# A Helical Minibinder on the Flagellar Protein FliT

The target is FliT, a flagellar protein from Cyanophyceae; the sequence used here may be one domain of it. Proteins of this family are best known as chaperones in flagellar assembly.

Target sequence: MLTSAQTSQLQHCLELARDITQHQEAIAQFTHLRDAIVQDEAAKTLIDGIWAEVLAARRSAAFWQQLSDVEKDVSERLAQNHVQLQQNYLRLMQEM

The site is built mostly from helices. Its core is greasy: the target's L10, L14, F30, I47 and I50 offer apolar side chains, with M1, L2 and I37 at one end and A57, A61 and W64 at the other. Polar and charged groups lie among them, notably R18, E53, R58 and Q65.

The binder is an 84-residue minibinder that meets this surface mainly through its first helix.

Starting sequence: SEEAVELLAQIVYILVEAYLEILFEAYSHMPLSRRGQERVADVESDAERRLRDAKSLSPEEMLAELGEIARDALAELEEIEAEN

Predicted starting complex, target first:
């Protein structure tokens, strides 16, 4: 059974992971926690693989949020200007 | 040992649960059709049910089921995305 402290530490690692600028700290804390709980090397490899997928998913989600913000900003400028950026909009539509 | 496998299953459960939460959140922001949005919601609901049911399995069965839940959810979501 995981202790309350170990569960809280793991949840803290997941909270750090929400901020992509803190992924190095999240990795450091996760590695320390993993080594304290798990001794078997195959089990460590499994856990590390899943942890890496969690971090990659966080990075992918952050990328899409940034892209959505840019699209919103472009849309707002176009609404203000009626405008010449029509080609950029069409280019975005074609790349999808 | 049985205790070691139980501990591993608990860690993997928490990580898979977090992974799926991130994945479903990301898909909620995707520009999908109404039907695509409904299919994503169905995949999420099914995954959540399977996670709840997995808690009643033995540690080894739980590890296997967690892998299947994640694989199935991702495959379904990729199919929905490809058809959009």
């Amino acid at each position: 059974m995981l202790t309350s402290a170990q569960t809280s530490q793991l949840q803290h690692c997941l909270e750090l992971a929400r901020d992509i600028t803190q992924h190095q700290e999240a990795i450091a804390q996760f590695t320390h926690l993993r080594d304290a709980i798990v001794q078997d090397e195959a089990a460590k490899t499994l856990i590390d693989g899943i942890w890496a997928e969690v971090l990659a998913a966080r990075r992918s989600a952050a990328f899409w949020q940034q892209l959505s913000d840019v699209e919103k900003d472009v849309s707002e400028r176009l609404a203000q200007n009626h405008v010449q950026l029509q080609q950029n909009y069409l280019r975005l539509m074609q790349e999808m | 040992s049985e205790e070691a496998v139980e501990l591993l299953a608990q860690i993997v459960y928490i990580l898979v649960e977090a992974y799926l939460e991130i994945l479903f959140e990301a898909y909620s922001h995707m520009p999908l059709s109404r039907r695509g949005q409904e299919r994503v919601a169905d995949v999420e609901s099914d995954a959540e049910r399977r996670l709840r049911d997995a808690k009643s399995l033995s540690p080894e069965e739980m590890l296997a089921e967690l892998g299947e839940i994640a694989r199935d959810a991702l495959a379904e979501l990729e199919e929905i995305e490809a058809e959009n």

In the starting model, the binder's L7, L8, Q10 and I11 cover the M1 end and nearby A43, L46 and I47. V12, I14, L15 and A18 line the middle, and Y19 and I22 reach E53, V54, A57 and R58. Q10 also hydrogen-bonds to the backbone of the target's L2.

Nothing here was measured: the structures are models, and each verdict on binding is a computed judgment, drawn from how a structure prediction model rated the interface. The starting design is the first baseline; a candidate replaces it only if it is predicted to do better.

## Candidate 1: L15→E and I22→R

Both edits put a charge on helix 1, L15→E at its middle and I22→R further along. The candidate underperformed the baseline by a wide margin in silico, and neither edit was kept. L15 had rested against the target's F30 and I50, and I22 against A57 and R58. Afterward the model could not place the binder with confidence, so no new contacts can be described. A likely factor is the cost of setting a charged E15 against apolar F30 and I50, though the edits were not separated.

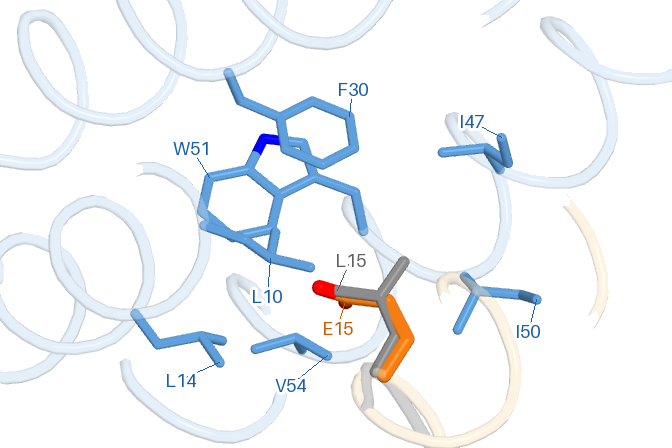
Close-up of L15→E, with the variant laid onto the earlier design's pose: old side chain gray, new one orange, and target residues, including F30 and I50, blue. The close-ups each come from a single predicted structure, whose polar contacts are dashed; only those that persist from model to model count as bonds in the text.

## Candidate 2: E6→A, L7→K and I22→T

Two edits sit near the start of helix 1 and the third, I22→T, lies well along it. Together they were predicted to bind more weakly than the baseline, and all were dropped. E6 had only grazed the target's M1, and A6 made no lasting contact. K7 kept M1 and L2 but lost I37. T22 held A57 and R58 and added a hydrogen bond to R58, while the unedited H29 moved against W64 as the pose shifted. The reduced apolar contact at position 7 may have contributed.

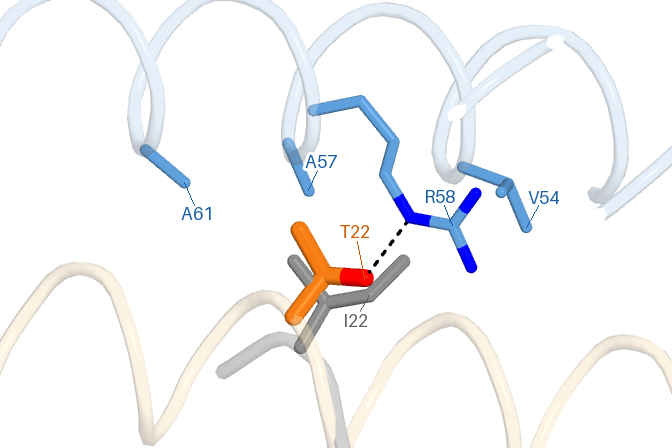
Close-up of I22→T beside the target's V54, A57, R58 and A61.

## Candidate 3: I14→K, L15→E and A18→P

All three edits fall in the middle of helix 1. This candidate, too, fell far below the baseline in silico, and the baseline stood. I14 had touched the target's L10, L15 had touched F30 and I50, and A18 had touched L14. None of these contacts could be traced afterward, because the predicted placement was unreliable. Proline commonly disrupts a helix, and charges suit an apolar surface poorly; either could be at work, and the bundle does not say which.

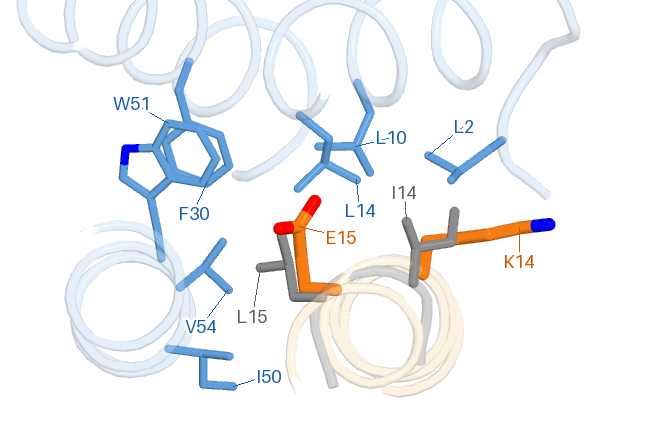
Close-up of L15→E and I14→K, with the variant laid onto the earlier design's pose, near the target's L10, L14, F30 and I50.

## Candidate 4: I22→T and H29→Y

I22→T lies in the later part of helix 1, and H29→Y near its end. The pair outperformed the baseline in silico, so both edits were carried forward. T22 kept the contacts of I22 with the target's A57 and R58 and gained a hydrogen bond to R58. H29 had merely brushed Q65, whereas Y29 settled against both W64 and Q65. I11 lost I37. An aromatic ring is a natural partner for W64, which may account for some of the gain, but the two edits were not tested apart.

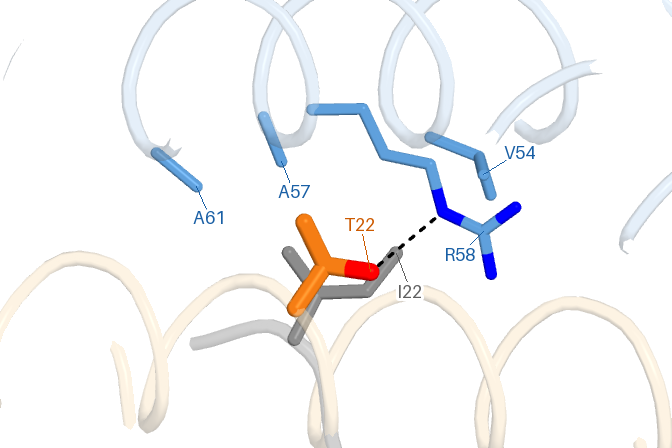
Close-up of I22→T with the target's V54, A57, R58 and A61.

## Candidate 5: Q10→I, L15→M and E21→K

These edits are spread along helix 1, from Q10 near the M1 end to E21, which formed a salt bridge with the target's R18 in the new baseline. The candidate was predicted to bind much more weakly, and none of its edits was kept. I10 held L2 but lost M1 and the hydrogen bond to the L2 backbone. M15 kept F30 and I50 and also reached I47 and W51. K21 had no lasting contact. Placing a positive charge near positively charged R18 is a plausible penalty, although the other edits may share the blame.

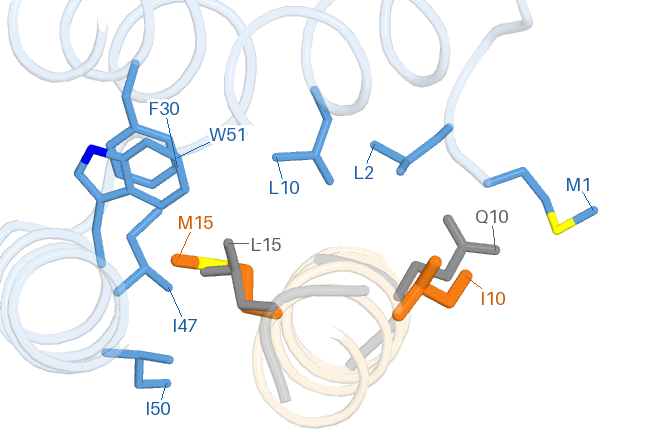
Close-up of L15→M and Q10→I among the target's M1, L2, F30, I47, I50 and W51.

## Candidate 6: L7→K and Y19→L

One edit lies near the start of helix 1 and the other past its middle. In silico, the candidate was about level with the baseline, which therefore stayed in place. K7 touched the same target residues as L7: M1, L2 and I37. L19 kept E53 and V54 but gave up A57. Small gains elsewhere, such as V16 against I50 and L23 against A57, came with the loss of L8 from L46. Leucine is still apolar, which may be why the loss of the tyrosine ring was tolerated here.

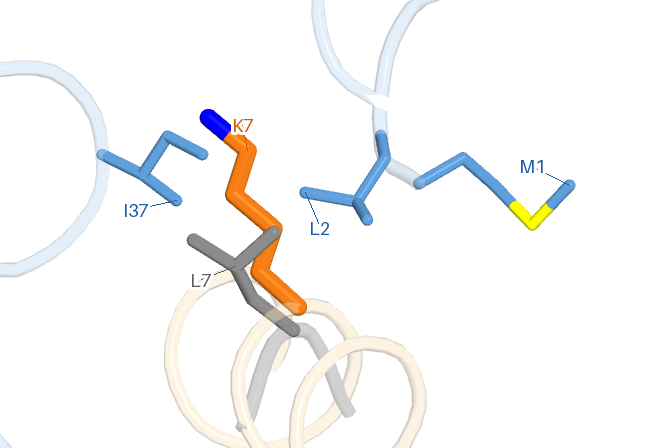
Close-up of L7→K at the target's M1, L2 and I37.

## Candidate 7: V12→Q, I14→N and P31→T

Two edits bring amides to the middle of helix 1, and the third alters the loop just after it. The candidate underperformed severely in silico, and the baseline was retained. The binder adopted a different pose. V12 had rested on the target's I50; Q12 only skimmed I50, M93 and M96. Position 14 traded L10 for L14, and T31 lost the contact P31 had made with W64. Polar side chains gain little from such apolar neighbors, a probable part of the problem.

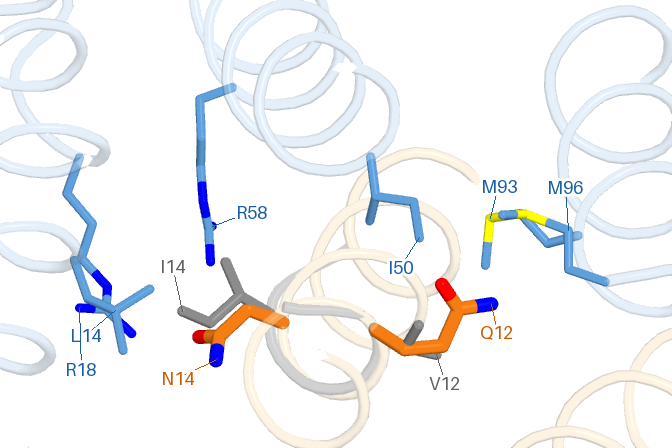
Close-up of I14→N and V12→Q, with the old binder laid onto the new pose, near the target's L14, I50, M93 and M96.

## Candidate 8: L7→K and E44→R

L7→K returns, now beside E44→R on helix 2, where neither the old nor the new residue had a lasting target contact. The candidate was predicted to bind more weakly than the baseline, so both edits were discarded. K7 kept the target's M1 but lost L2 and I37, while I11 picked up I37. The thinner contact at position 7 could explain some of the decline; any effect of R44 is not visible in the interface.

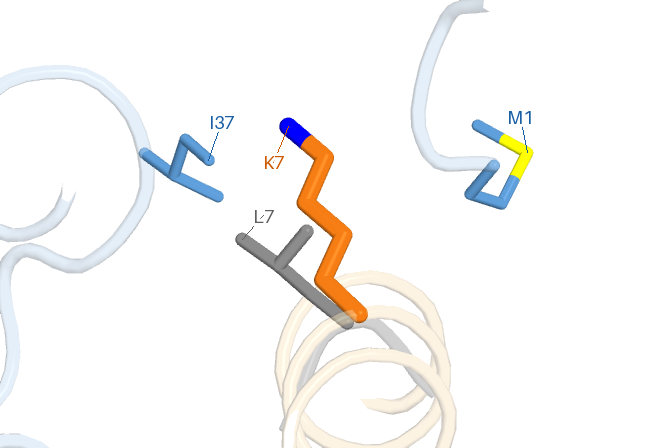
Close-up of L7→K, with the old binder laid onto the new pose, beside the target's M1 and I37.

## Candidate 9: E3→Y, L8→M and Y19→A

The edits run from the first turn of helix 1 to beyond its middle. Against the baseline, the candidate did far worse in silico, and it was set aside. Position 3 had no steady target contact before or after. M8 kept A43 and I47 but lost L46, and A19 kept only V54 of the E53, V54 and A57 that Y19 had touched. E25 gained a salt bridge with R18. Cutting tyrosine down to alanine removes much contact surface, a reasonable but unisolated cause.

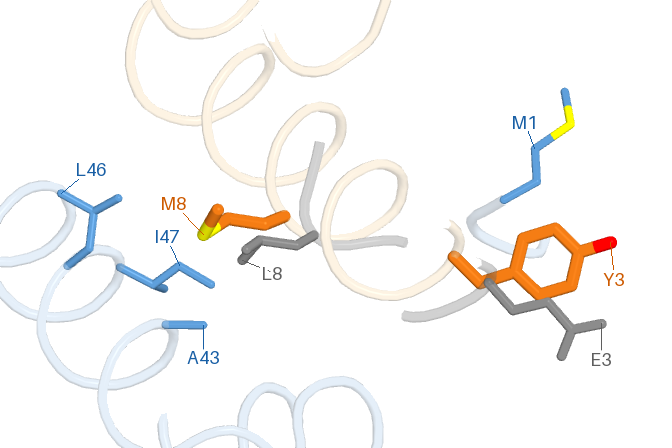
Close-up of L8→M and E3→Y near the target's M1, A43, L46 and I47.

## Candidate 10: L8→F and Y29→W

Each edit swaps in a larger side chain, one near the start of helix 1 and one near its end. The candidate was predicted to bind far more weakly, and the baseline held. Yet F8 still met the target's A43, L46 and I47, W29 still met W64 and Q65, and I11 even gained I37. The contacts do not explain so large a drop. Strain from the added bulk is possible, but nothing here demonstrates it.

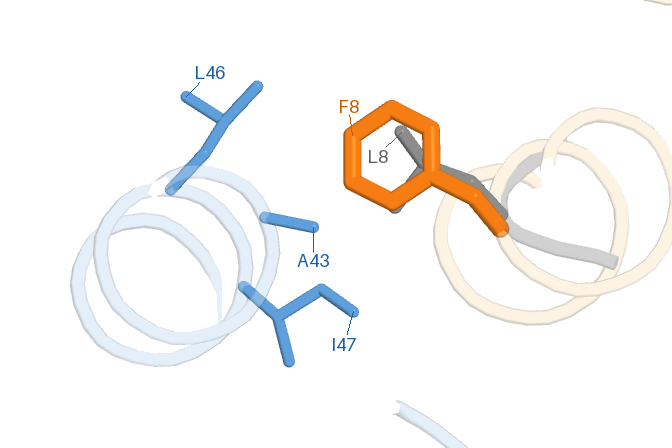
Close-up of L8→F against the target's A43, L46 and I47.

## Candidate 11: E3→Q and Y29→H

E3→Q removes a charge at the start of helix 1, and Y29→H restores the original residue near its end. In silico, this candidate trailed the baseline by a large margin, and neither edit was adopted. Position 3 again had no steady contact. H29 stayed on the target's W64 and Q65 and even hydrogen-bonded to Q65. The contacts therefore leave the result unexplained, and an added hydrogen bond was no guarantee of a better prediction.

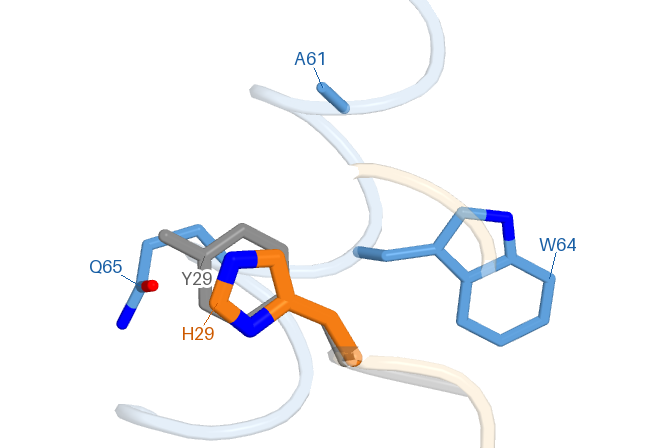
Close-up of Y29→H with the target's A61, W64 and Q65.

## Candidate 12: E6→I, Y19→E and Y29→S

The edits touch the start, middle and end of helix 1's contact face. The candidate was far inferior to the baseline in silico, and all three were rejected. E6 had contacted the target's M1, Y19 had contacted E53, V54 and A57, and Y29 had contacted W64 and Q65. The model gave no trustworthy placement afterward. E19 would bring a negative charge toward negatively charged E53, a likely source of repulsion, but the other edits may matter as much.

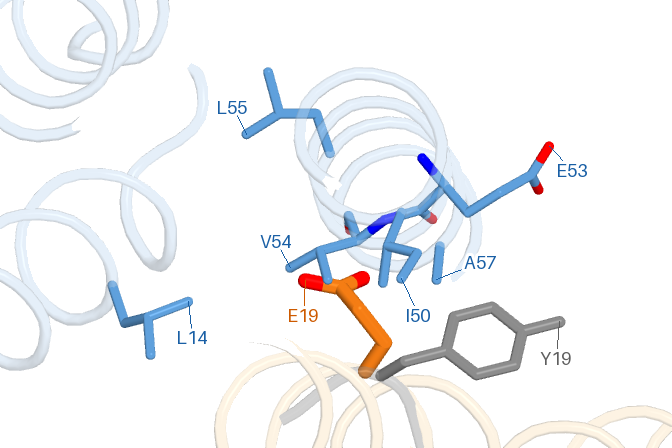
Close-up of Y19→E, with the variant laid onto the earlier design's pose, near the target's I50, E53, V54 and A57.

## Candidate 13: L15→W and A26→Y

Two large aromatic side chains enter helix 1, one at its middle and one in its later part. The candidate was predicted to bind much more weakly than the baseline, which was kept. The pose changed: W15 left the target's F30, held I50 and met E53, V54 and N81. A26 had sat against A61, while Y26 only grazed E71. The added size probably could not be accommodated in the original arrangement, though which edit displaced the helix is unknown.

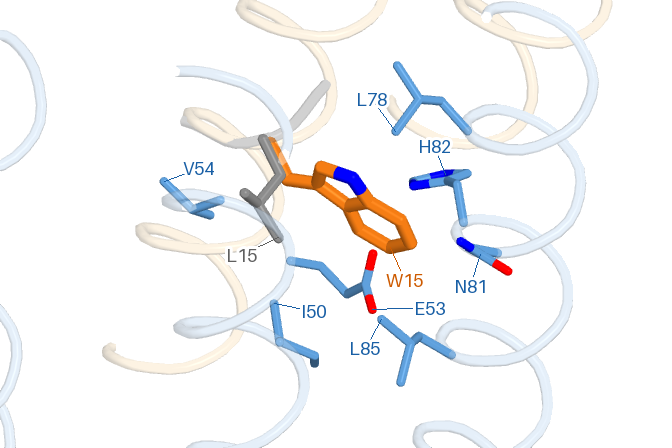
Close-up of L15→W, with the old binder laid onto the new pose, near the target's I50, E53, V54 and N81.

## Candidate 14: L7→M and A26→Y

A26→Y appears again, this time with L7→M near the start of helix 1. Once more the candidate underperformed by a wide margin in silico, leaving the baseline unchanged. M7 kept the target's M1 and I37 but lost L2. Y26 gained contacts, touching S60, A61 and W64, and Y29 added a hydrogen bond to Q65. Meanwhile L8 lost L46 and M30 lost W64. The bulk of Y26 may have disturbed its neighbors, which would outweigh its own new contacts.

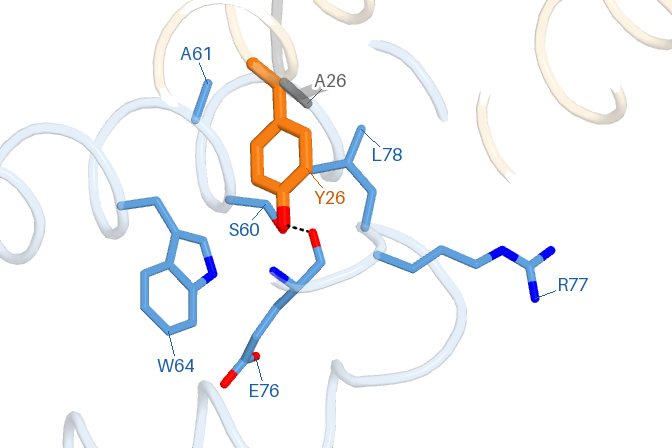
Close-up of A26→Y among the target's S60, A61 and W64.

## Candidate 15: L7→K, L23→V and E81→R

L7→K is joined by L23→V, in the later part of helix 1, and E81→R on helix 3. The trio outperformed the baseline in silico, and all three edits were carried forward. K7 retained the target's M1, L2 and I37. L23 had no steady contact, and V23 just grazed A57; E81 had none either, and R81 lightly touched W64. Such modest changes do not explain the gain, nor do they show which edit produced it. Lysine's long aliphatic portion may help it keep leucine's apolar contacts.

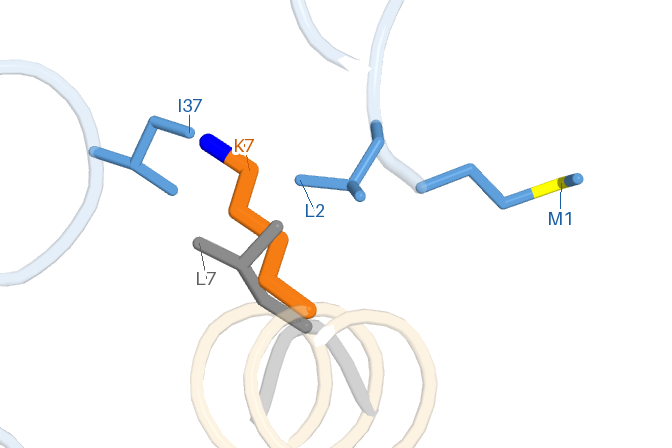
Close-up of L7→K with the target's M1, L2 and I37.

## Candidate 16: E6→F, I11→M and E21→D

The edits lie along helix 1, at its M1 end and past its middle. In silico the candidate was roughly equal to the baseline, so it was not adopted. F6 stayed on the target's M1, and M11 kept L2, I37 and I47. D21 lost the salt bridge with R18, while L8 gained I47 and R81 gained firmer contact with W64. Aspartate is shorter than glutamate, which may be why the salt bridge lapsed; the gains elsewhere could have offset it.

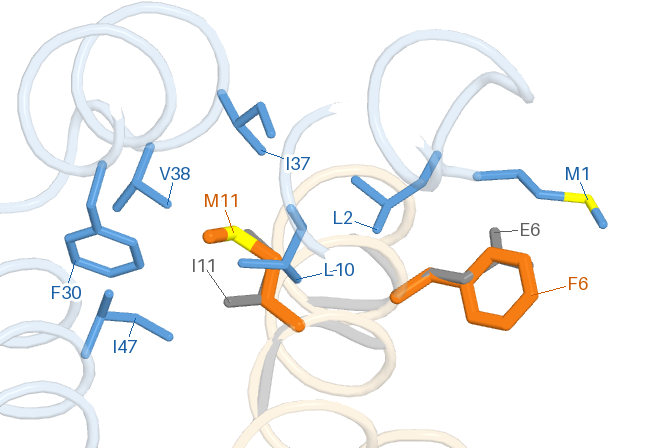
Close-up of I11→M and E6→F, with the old binder laid onto the new pose, near the target's M1, L2, I37 and I47.

## The resulting design

The best design overall is candidate 15. It differs from the start by L7→K, I22→T, L23→V, H29→Y and E81→R, and it is predicted to bind far more tightly than the starting design, with a confidently modeled interface.

Final sequence: SEEAVEKLAQIVYILVEAYLETVFEAYSYMPLSRRGQERVADVESDAERRLRDAKSLSPEEMLAELGEIARDALAELEEIRAEN

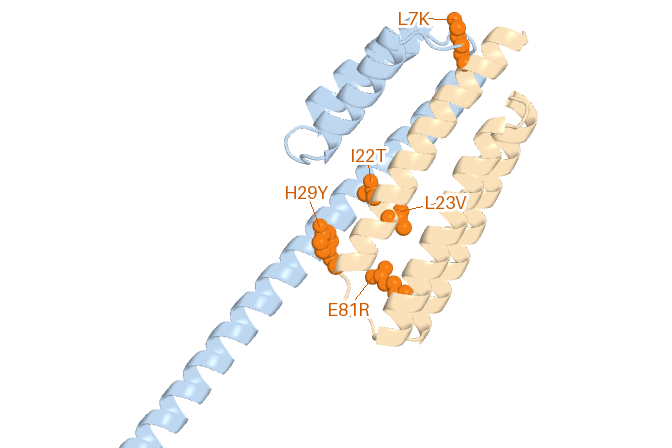
The whole final complex, with the target pale blue, the binder pale orange, and the side chains that differ from the start shown as orange spheres.

## What this target wants from a binder

The predictions favor an apolar stripe along helix 1. L8, I11, V12, I14 and L15 carry it, facing the target's L2, L10, F30, A43, L46, I47 and I50. Every candidate that changed L8, V12, I14 or L15 fared far worse, whether the newcomer was charged, polar or simply a different apolar shape, though always alongside other edits. Position 11 looks more forgiving, since methionine appeared in a candidate level with the baseline.

At the M1 end, Q10 is worth keeping for its hydrogen bond to the L2 backbone, although its one replacement came in a bundle. Position 7 accepts leucine or lysine; lysine's results ranged from worse to better with its companions, so it is no reliable improvement by itself.

Further along, position 18 suits a small alanine against L14, and position 26 another against A61; tyrosine at 26 accompanied two large predicted losses. Position 19 favors a sizable apolar or aromatic side chain: leucine was tolerated, while alanine and glutamate appeared in much weaker candidates. At 21, an acid fits beside R18. Losing the salt bridge was tolerated with aspartate, but lysine came with a steep decline.

Near the end of the helix, T22 pairs with A57 and R58, and Y29 with W64 and Q65. Histidine, tryptophan and serine at 29 all came with large predicted losses, again in combination.

Above all, the predictions advise against charges in the apolar middle, added bulk where the helix sits close, and judging an edit by its contacts alone: several candidates kept or gained contacts and were still predicted to bind more weakly.